The target was a spore coat protein from Bacillaceae. Its binding site combined a largely hydrophobic patch of strands and helix with a loop rich in aromatic and acidic residues.

Target sequence: MSCGSDKYSNDCVCSTLLAIADAQDKIEDDCHTGCRRSIEELKGRIKPKGFDTIPVLLTICGTPFSAVGAARHHSSHERQFNIFKSFLFRVHDVNENSCCATLELLDPIRNHFPCDESSSSNSRSSEFGPGEHESCSSSHFDFDEECCSEFNKFLTKLENSKKIVRTGIFVTVDLKDFTSVACLPAVITC

Starting minibinder, 65 residues: SRHYEVKVTVEQLATYELLLSFPLRDGKGEPITVRVFRLPDGSMVTAMFRNENGRERVVKARQTN

Here is the predicted structure of the unmutated complex.
């Protein structure tokens, strides 16, 4: 029984994420940078990183799934944590017998724009930004009347992103609870 | 980033690179599909589709440059 690249049977979400995890595991998992790594690249002893992540979106009965975690507050000091919510995940690990999986929350960020949500600890405060940064949006086109206000805001953030980064925030899920998975094209998250 | 509403047809969108197709249900439980396309100039169109009488129709679309 195969859930080929386009079709899956019995536990299709689980089989798909297992295949993704296996593909990702074959890739060098060292995200470190530094002089030593740069010297090794210059010498041709290691290659520059290629794509390392297939970001995924999940649904439960047509509703986009999101997970919440906390990251340490980047600026010094109003709170210990930023609460972070995402609809976009990197598969970290899948147990093929139980279909229990660990997913890492991904954060789409906009480099070099003053209104970058992913640098909200950064760019919101750098402009005027505590008011949620939305002043950079030129029009309010959204799908809220039809569906899914939070997901639409997230999708807008993703559309505007220049990079998707790993957050180091993980959630454990039962993959049998999901009805569908959608994959984005492969990206570099290191 | 700049978003603006655009009017596009299913046929026009079929000529662009599909980046994401994500079937969902709206607040009334009716099926919709959100798709994101990349245009040749690197910009993106995000469109909501409904199936009406066996044919998909674009309900709303936006372009991000």
């Amino acid at each position: 029984m195969s859930c080929g690249s386009d079709k899956y049977s019995n536990d299709c979400v689980c089989s798909t994420l297992l295949a993704i995890a296996d593909a990702q595991d074959k890739i060098e998992d060292d995200c470190h940078t530094g002089c030593r790594r740069s010297i090794e690249e210059l010498k041709g002893r290691i290659k520059p990183k290629g794509f390392d992540t297939i970001p995924v979106l999940l649904t439960i009965c047509g509703t986009p799934f999101s997970a919440v975690g906390a990251a340490r507050h980047h600026s010094s000091h109003e709170r210990q944590f930023n609460i972070f919510k995402s609809f976009l995940f990197r598969v970290h690990d899948v147990n093929e017998n139980s279909c229990c999986a660990t997913l890492e929350l991904l954060d789409p960020i906009r480099n070099h724009f003053p209104c970058d949500e992913s640098s909200s600890s950064n760019s919101r405060s750098s402009e005027f930004g505590p008011g949620e940064h939305e002043s950079c949006s030129s029009s309010h086109f959204d799908f809220d009347e039809e569906c899914c206000s939070e997901f639409n805001k997230f999708l807008t953030k993703l559309e505007n992103s220049k990079k998707i980064v790993r957050t180091g925030i993980f959630v454990t899920v039962d993959l049998k609870d999901f009805t569908s998975v959608a994959c984005l094209p492969a990206v570099i998250t290191c | 980033s700049r978003h603006y509403e655009v009017k596009v047809t299913v046929e026009q969108l079929a000529t662009y690179e599909l980046l994401l197709s994500f079937p969902l249900r709206d607040g009334k439980g009716e099926p919709i599909t959100v798709r994101v396309f990349r245009l040749p100039d690197g910009s993106m169109v995000t469109a909501m589709f409904r199936n009406e009488n066996g044919r998909e129709r674009v309900v709303k679309a936006r372009q991000t440059n």

Binder strand 2 lay against target L57, P64 and F151, while strands 3 to 5 faced target F141, F143 and E159. All structures and changes in binding described here were computed, not measured. Each round was compared with the reference, the best design up to that point.

## Round 1: R25Y

R25Y ranked far lower than the starting design. In binder strand 2, R25 had rested against target G62, sharing a backbone hydrogen bond with it. Tyrosine could in principle keep that bond, but the variant had no reliable pose, leaving the cause unclear.

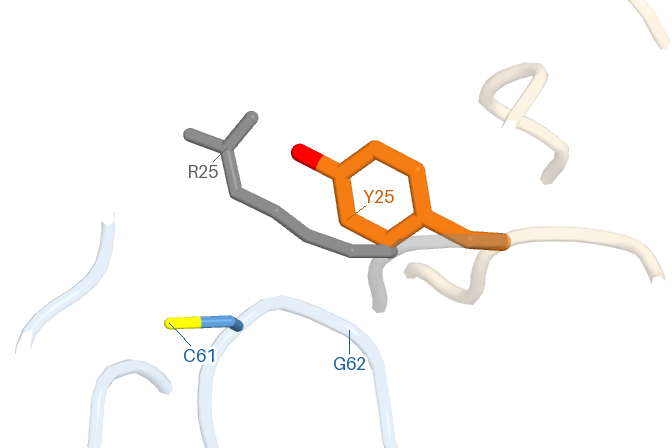
R25Y beside target C61 and G62, with the old side chain gray, the new one orange and target residues blue. Only one of the repeated predictions is pictured each time, with dashes for its possible hydrogen bonds; the text follows the consensus of the predictions, so the two can differ.

## Round 2: A47L

A47L came out far behind in the prediction. The strand 4 alanine had only grazed target F143, and the variant could not be placed with certainty. A larger side chain may have disturbed the binder's own packing.

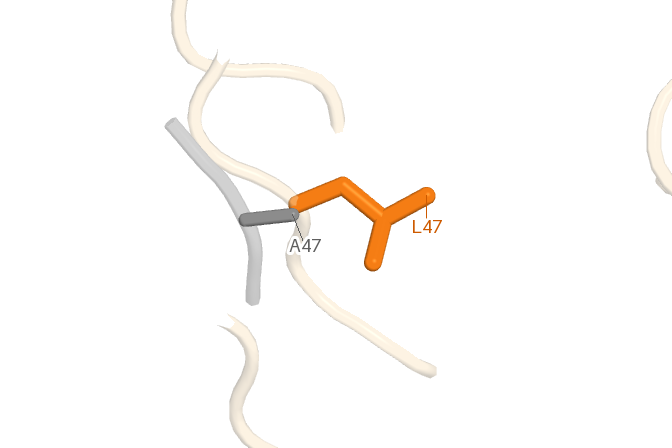
A47L, with no target residue close enough to be drawn.

## Round 3: K60I

K60I was computed to be strongly unfavorable. In binder strand 5, K60 had lain against target F141 and F143, whereas isoleucine gave no dependable complex. A branched side chain may have fitted those rings less well than the long, flexible lysine.

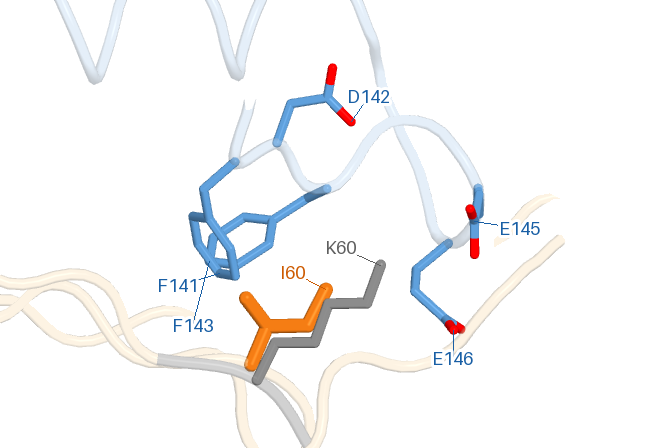
K60I laid onto the earlier design's pose, near target F141, F143 and E146.

## Round 4: R50M and K60N

R50M with K60N made a much poorer predicted binder, with no trustworthy pose. Binder R50, in strand 4, had lacked a steady target contact, so disturbing K60 beside target F141 and F143 was a plausible cause. Neither substitution was tested alone.

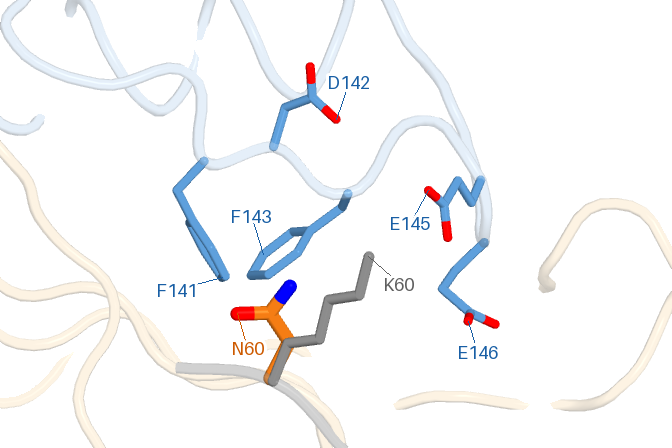
K60N overlaid on the earlier design's pose, beside target F141, D142 and F143.

## Round 5: K60R

K60R ranked about level with the reference and was not kept. Arginine retained contact with target F143 but not F141, and binder V34 lost its contact with F143. Another long, positive side chain appeared to be an adequate stand-in.

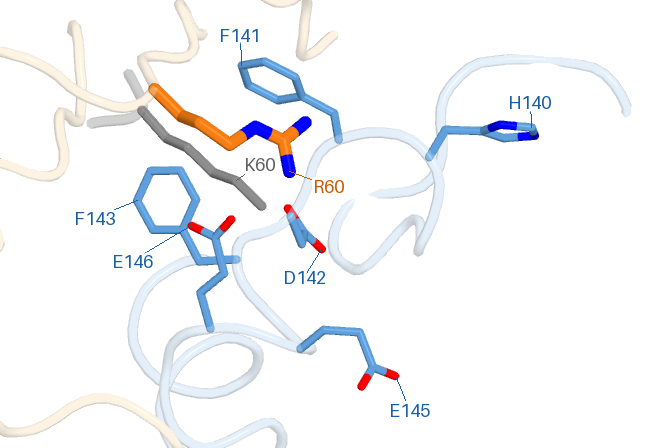
K60R near target F141, F143, E145 and E146.

## Round 6: G27K and M44L

Together, G27K and M44L came out far ahead in the prediction and formed the new reference. Binder loop residue G27 had scarcely reached target E146 and C147. K27 lay along target E145, E146 and C147, hydrogen bonded to the backbone of D144, and paired backbone to backbone with E146. In strand 4, L44 touched target E159 as methionine had. A lysine beside an acidic loop was the likelier source of the gain, although its effect was not isolated.

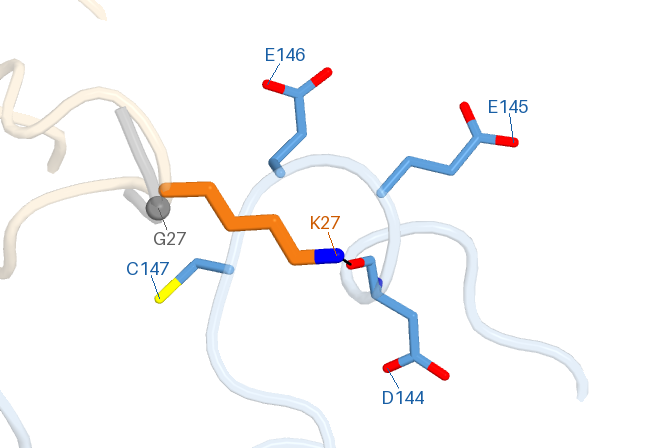
G27K with target D144, E145, E146 and C147.

## Round 7: V34I

V34I outperformed the reference in silico and was carried forward. This strand 3 residue contacted target F143 before and after, while binder R62 lost contact with target F141. The extra methyl group may have filled the hydrophobic space beside F143 more completely.

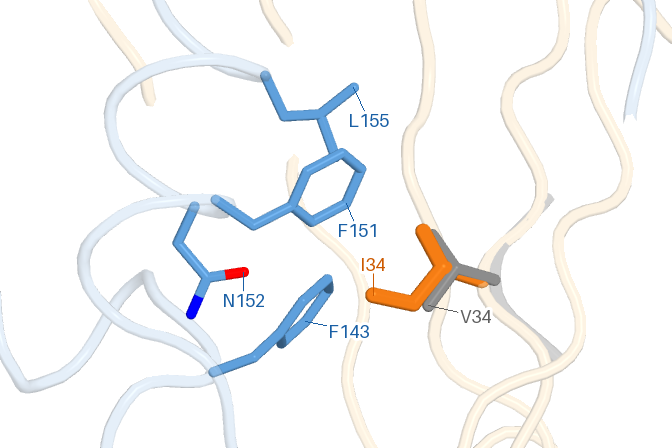
V34I among target F143, F151, N152 and L155.

## Round 8: L44P

L44P left the ranking essentially unchanged, so L44 stayed. Proline preserved the contact with target E159. Binder H3 gained a hydrogen bond to target T156, and binder K60 and R62 gained contact with target F141, perhaps offsetting the usual cost of proline in a strand.

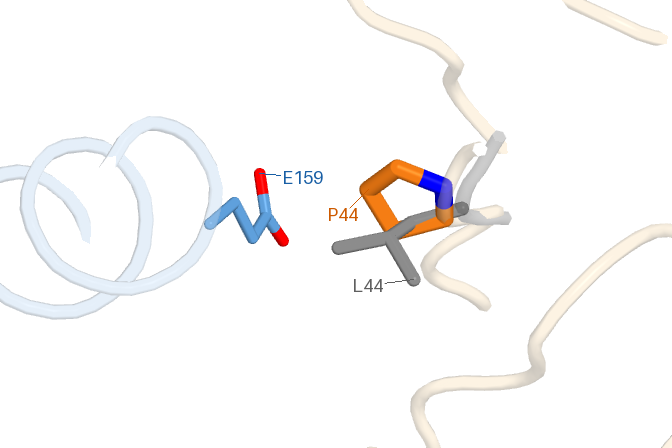
L44P beside target E159.

## Round 9: M48E and R57V

The pair M48E and R57V underperformed heavily in silico and yielded no reliable complex. M48, in binder strand 4, had rested on target F143 and E146, while R57, in strand 5, had no consistent target partner. Glutamate may have been repelled by E146, but a cost from R57V could not be excluded.

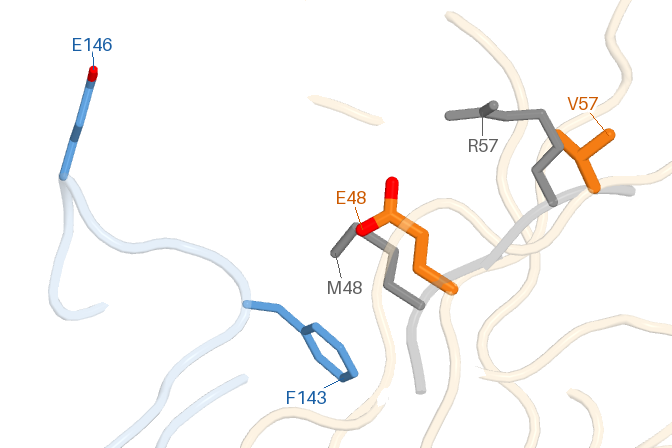
M48E and R57V, with target F143 and E146.

## Round 10: L24T

With L24T, the design ranked far lower. The strand 2 leucine had nestled against target P64 and F151, and no convincing pose emerged without it. Shorter, more polar threonine probably covered this hydrophobic patch poorly.

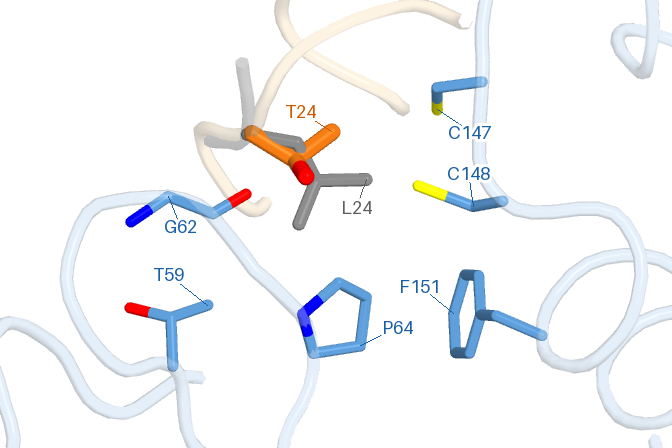
L24T laid onto the earlier design's pose, near target G62, P64 and F151.

## Round 11: Y4V and R25I

Y4V and R25I together were computed to be roughly neutral and were not retained. Binder position 4, in strand 1, gave up a marginal contact with target F141. I25 kept both the packing and the backbone hydrogen bond with target G62. Arginine therefore seemed dispensable in this background, although tyrosine had fared poorly earlier.

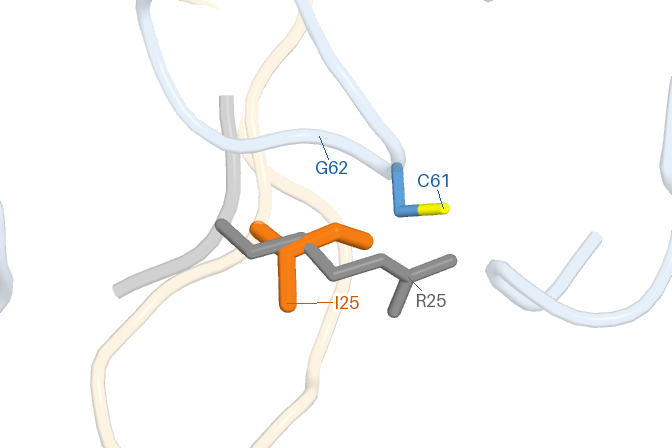
R25I beside target C61 and G62.

## Round 12: M48K

M48K gave a poorer predicted binder. Methionine had covered target F143 and E146, whereas lysine only brushed E146. Binder K27 also lost its packing against target E145 and C147, though binder K60 and R62 gained contact with target F141. A complementary charge apparently could not replace the lost packing.

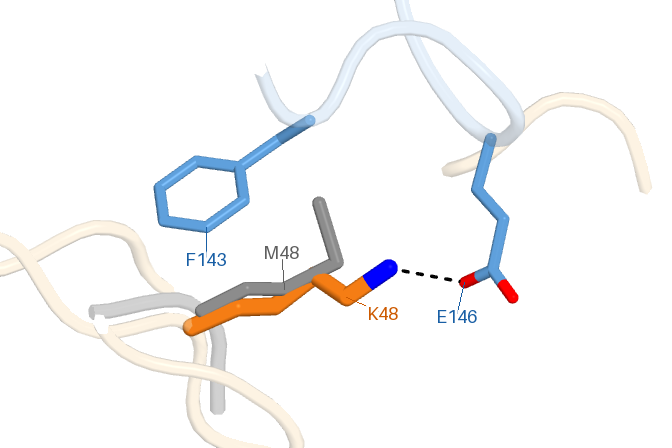
M48K with target F143 and E146.

## Round 13: F22V and V36M

F22V combined with V36M ranked higher and became the reference. In binder strand 2, F22 had made broad contact, including with target L57, T59, F151 and A182, which valine only skimmed. In strand 3, V36 had hardly touched target L155, but methionine reached L158 and E159.

Binder H3 also gained a hydrogen bond to target E159, and binder L20 and L24 gained contact with target A182 and G62, respectively. Binder K60 lost a salt bridge to target E145. Methionine's reach or a small settling of the sheet may have outweighed the lost ring, but the substitutions were not separated.

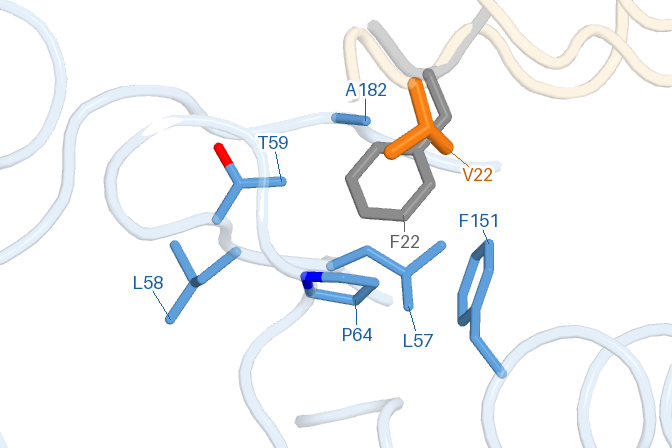
F22V among target L57, T59, P64, F151 and A182.

## Round 14: A47W

A47W fell far behind in the prediction. Like alanine, tryptophan made only glancing contact with target F143. Binder H3 lost its hydrogen bond to target E159, binder I34 left target L155, and binder D26 approached the like-charged target E146. New contacts, including a salt bridge from binder R50 to E146, did not compensate. As with A47L, bulk seemed disruptive here.

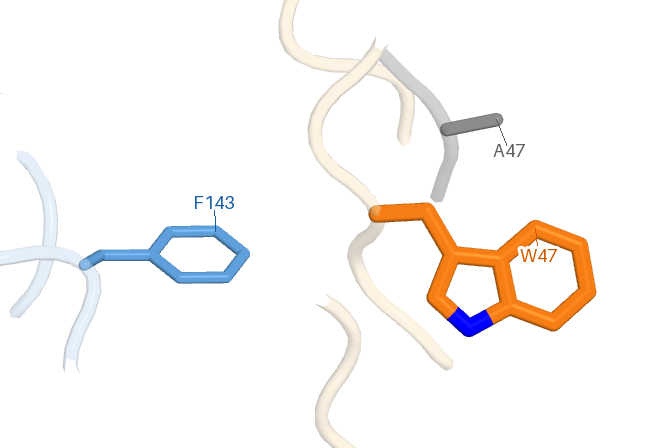
A47W beside target F143.

## Round 15: M48L and V59A

M48L with V59A performed about as well as the reference in silico, and neither was kept. Leucine maintained contact with target F143 and E146, consistent with a conservative hydrophobic exchange. Binder position 59, in strand 5, had no lasting target contact either way, and binder M36 lost contact with target L158.

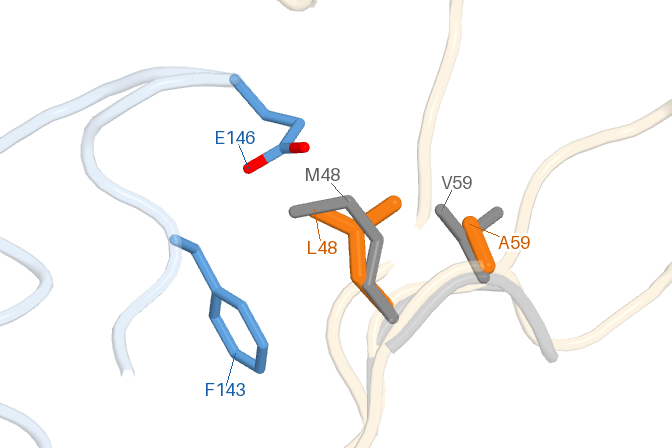
M48L and V59A, with target F143 and E146.

## Round 16: S1W and T46H

S1W plus T46H was computed to be highly unfavorable. The binder's first residue lost its faint contacts with target R110 and N160. In strand 4, H46 touched target F143 and L155 but lacked threonine's hydrogen bond to E159. Binder I34 and M36 also lost their contacts with the target helix. Histidine may have crowded them out, although S1W could have contributed.

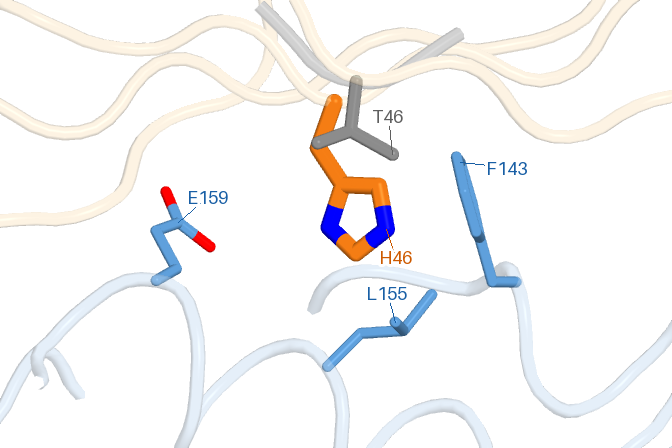
T46H with target F143, L155 and E159.

## Round 17: M48Q and K60G

M48Q and K60G together came out about even in the prediction, leaving the reference in place. Binder Q48 kept contact with target F143 but not E146. K60 had touched target F141 and F143, hydrogen bonded to the D142 backbone and formed a salt bridge with E146, whereas glycine merely grazed F141. Binder K27 also lost part of its hold on that loop. The contacts did not explain why these losses were tolerated.

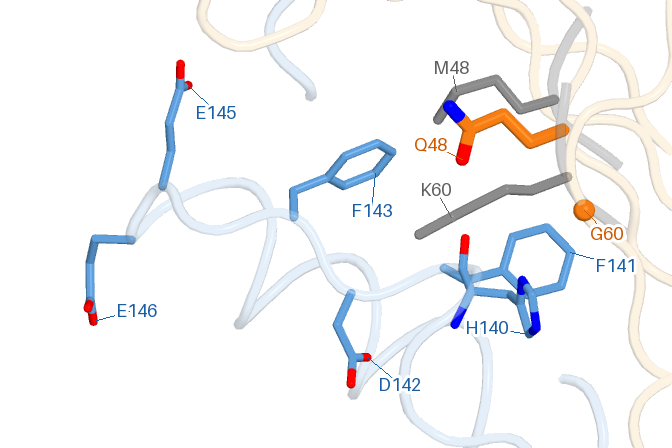
K60G and M48Q near target F141, D142, F143 and E146.

## The resulting design

The best design came from round 13. It carried F22V, G27K, V34I, V36M and M44L and ranked far higher than the start, with a well-defined predicted interface.

Final sequence: SRHYEVKVTVEQLATYELLLSVPLRDKKGEPITIRMFRLPDGSLVTAMFRNENGRERVVKARQTN

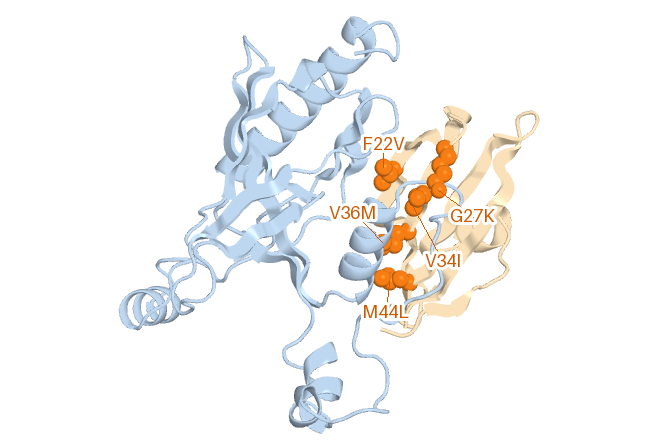
The whole final complex, with the target pale blue, the binder pale orange and side chains that differ from the start as orange spheres.

The predictions favored hydrophobic coverage edged by polar contacts. On binder strand 2, L19 and L20 covered the area around target L57, L184 and P185, and leucine was strongly preferred to threonine at 24, against target P64 and F151. Binder position 25 bonded to target G62 through its backbone, accepting arginine or isoleucine. Strand 3 did better with isoleucine at 34, against target F143 and L155, and with methionine at 36 when paired with valine at 22.

At the target's acidic loop, the favored binder had lysine at 27, introduced alongside L44, and an uncharged residue at 48 that reached target F143, whether methionine, leucine or glutamine. Binder H3, T46, R62 and T64 supplied polar partners for target E159. Binder position 60 followed no simple rule: arginine was tolerated, as was glycine in a later pair, but variants with isoleucine or asparagine ranked far lower.

The predictions argued against tyrosine at binder position 25, bulk at 47 and charge at 48, and, less conclusively, against histidine at 46.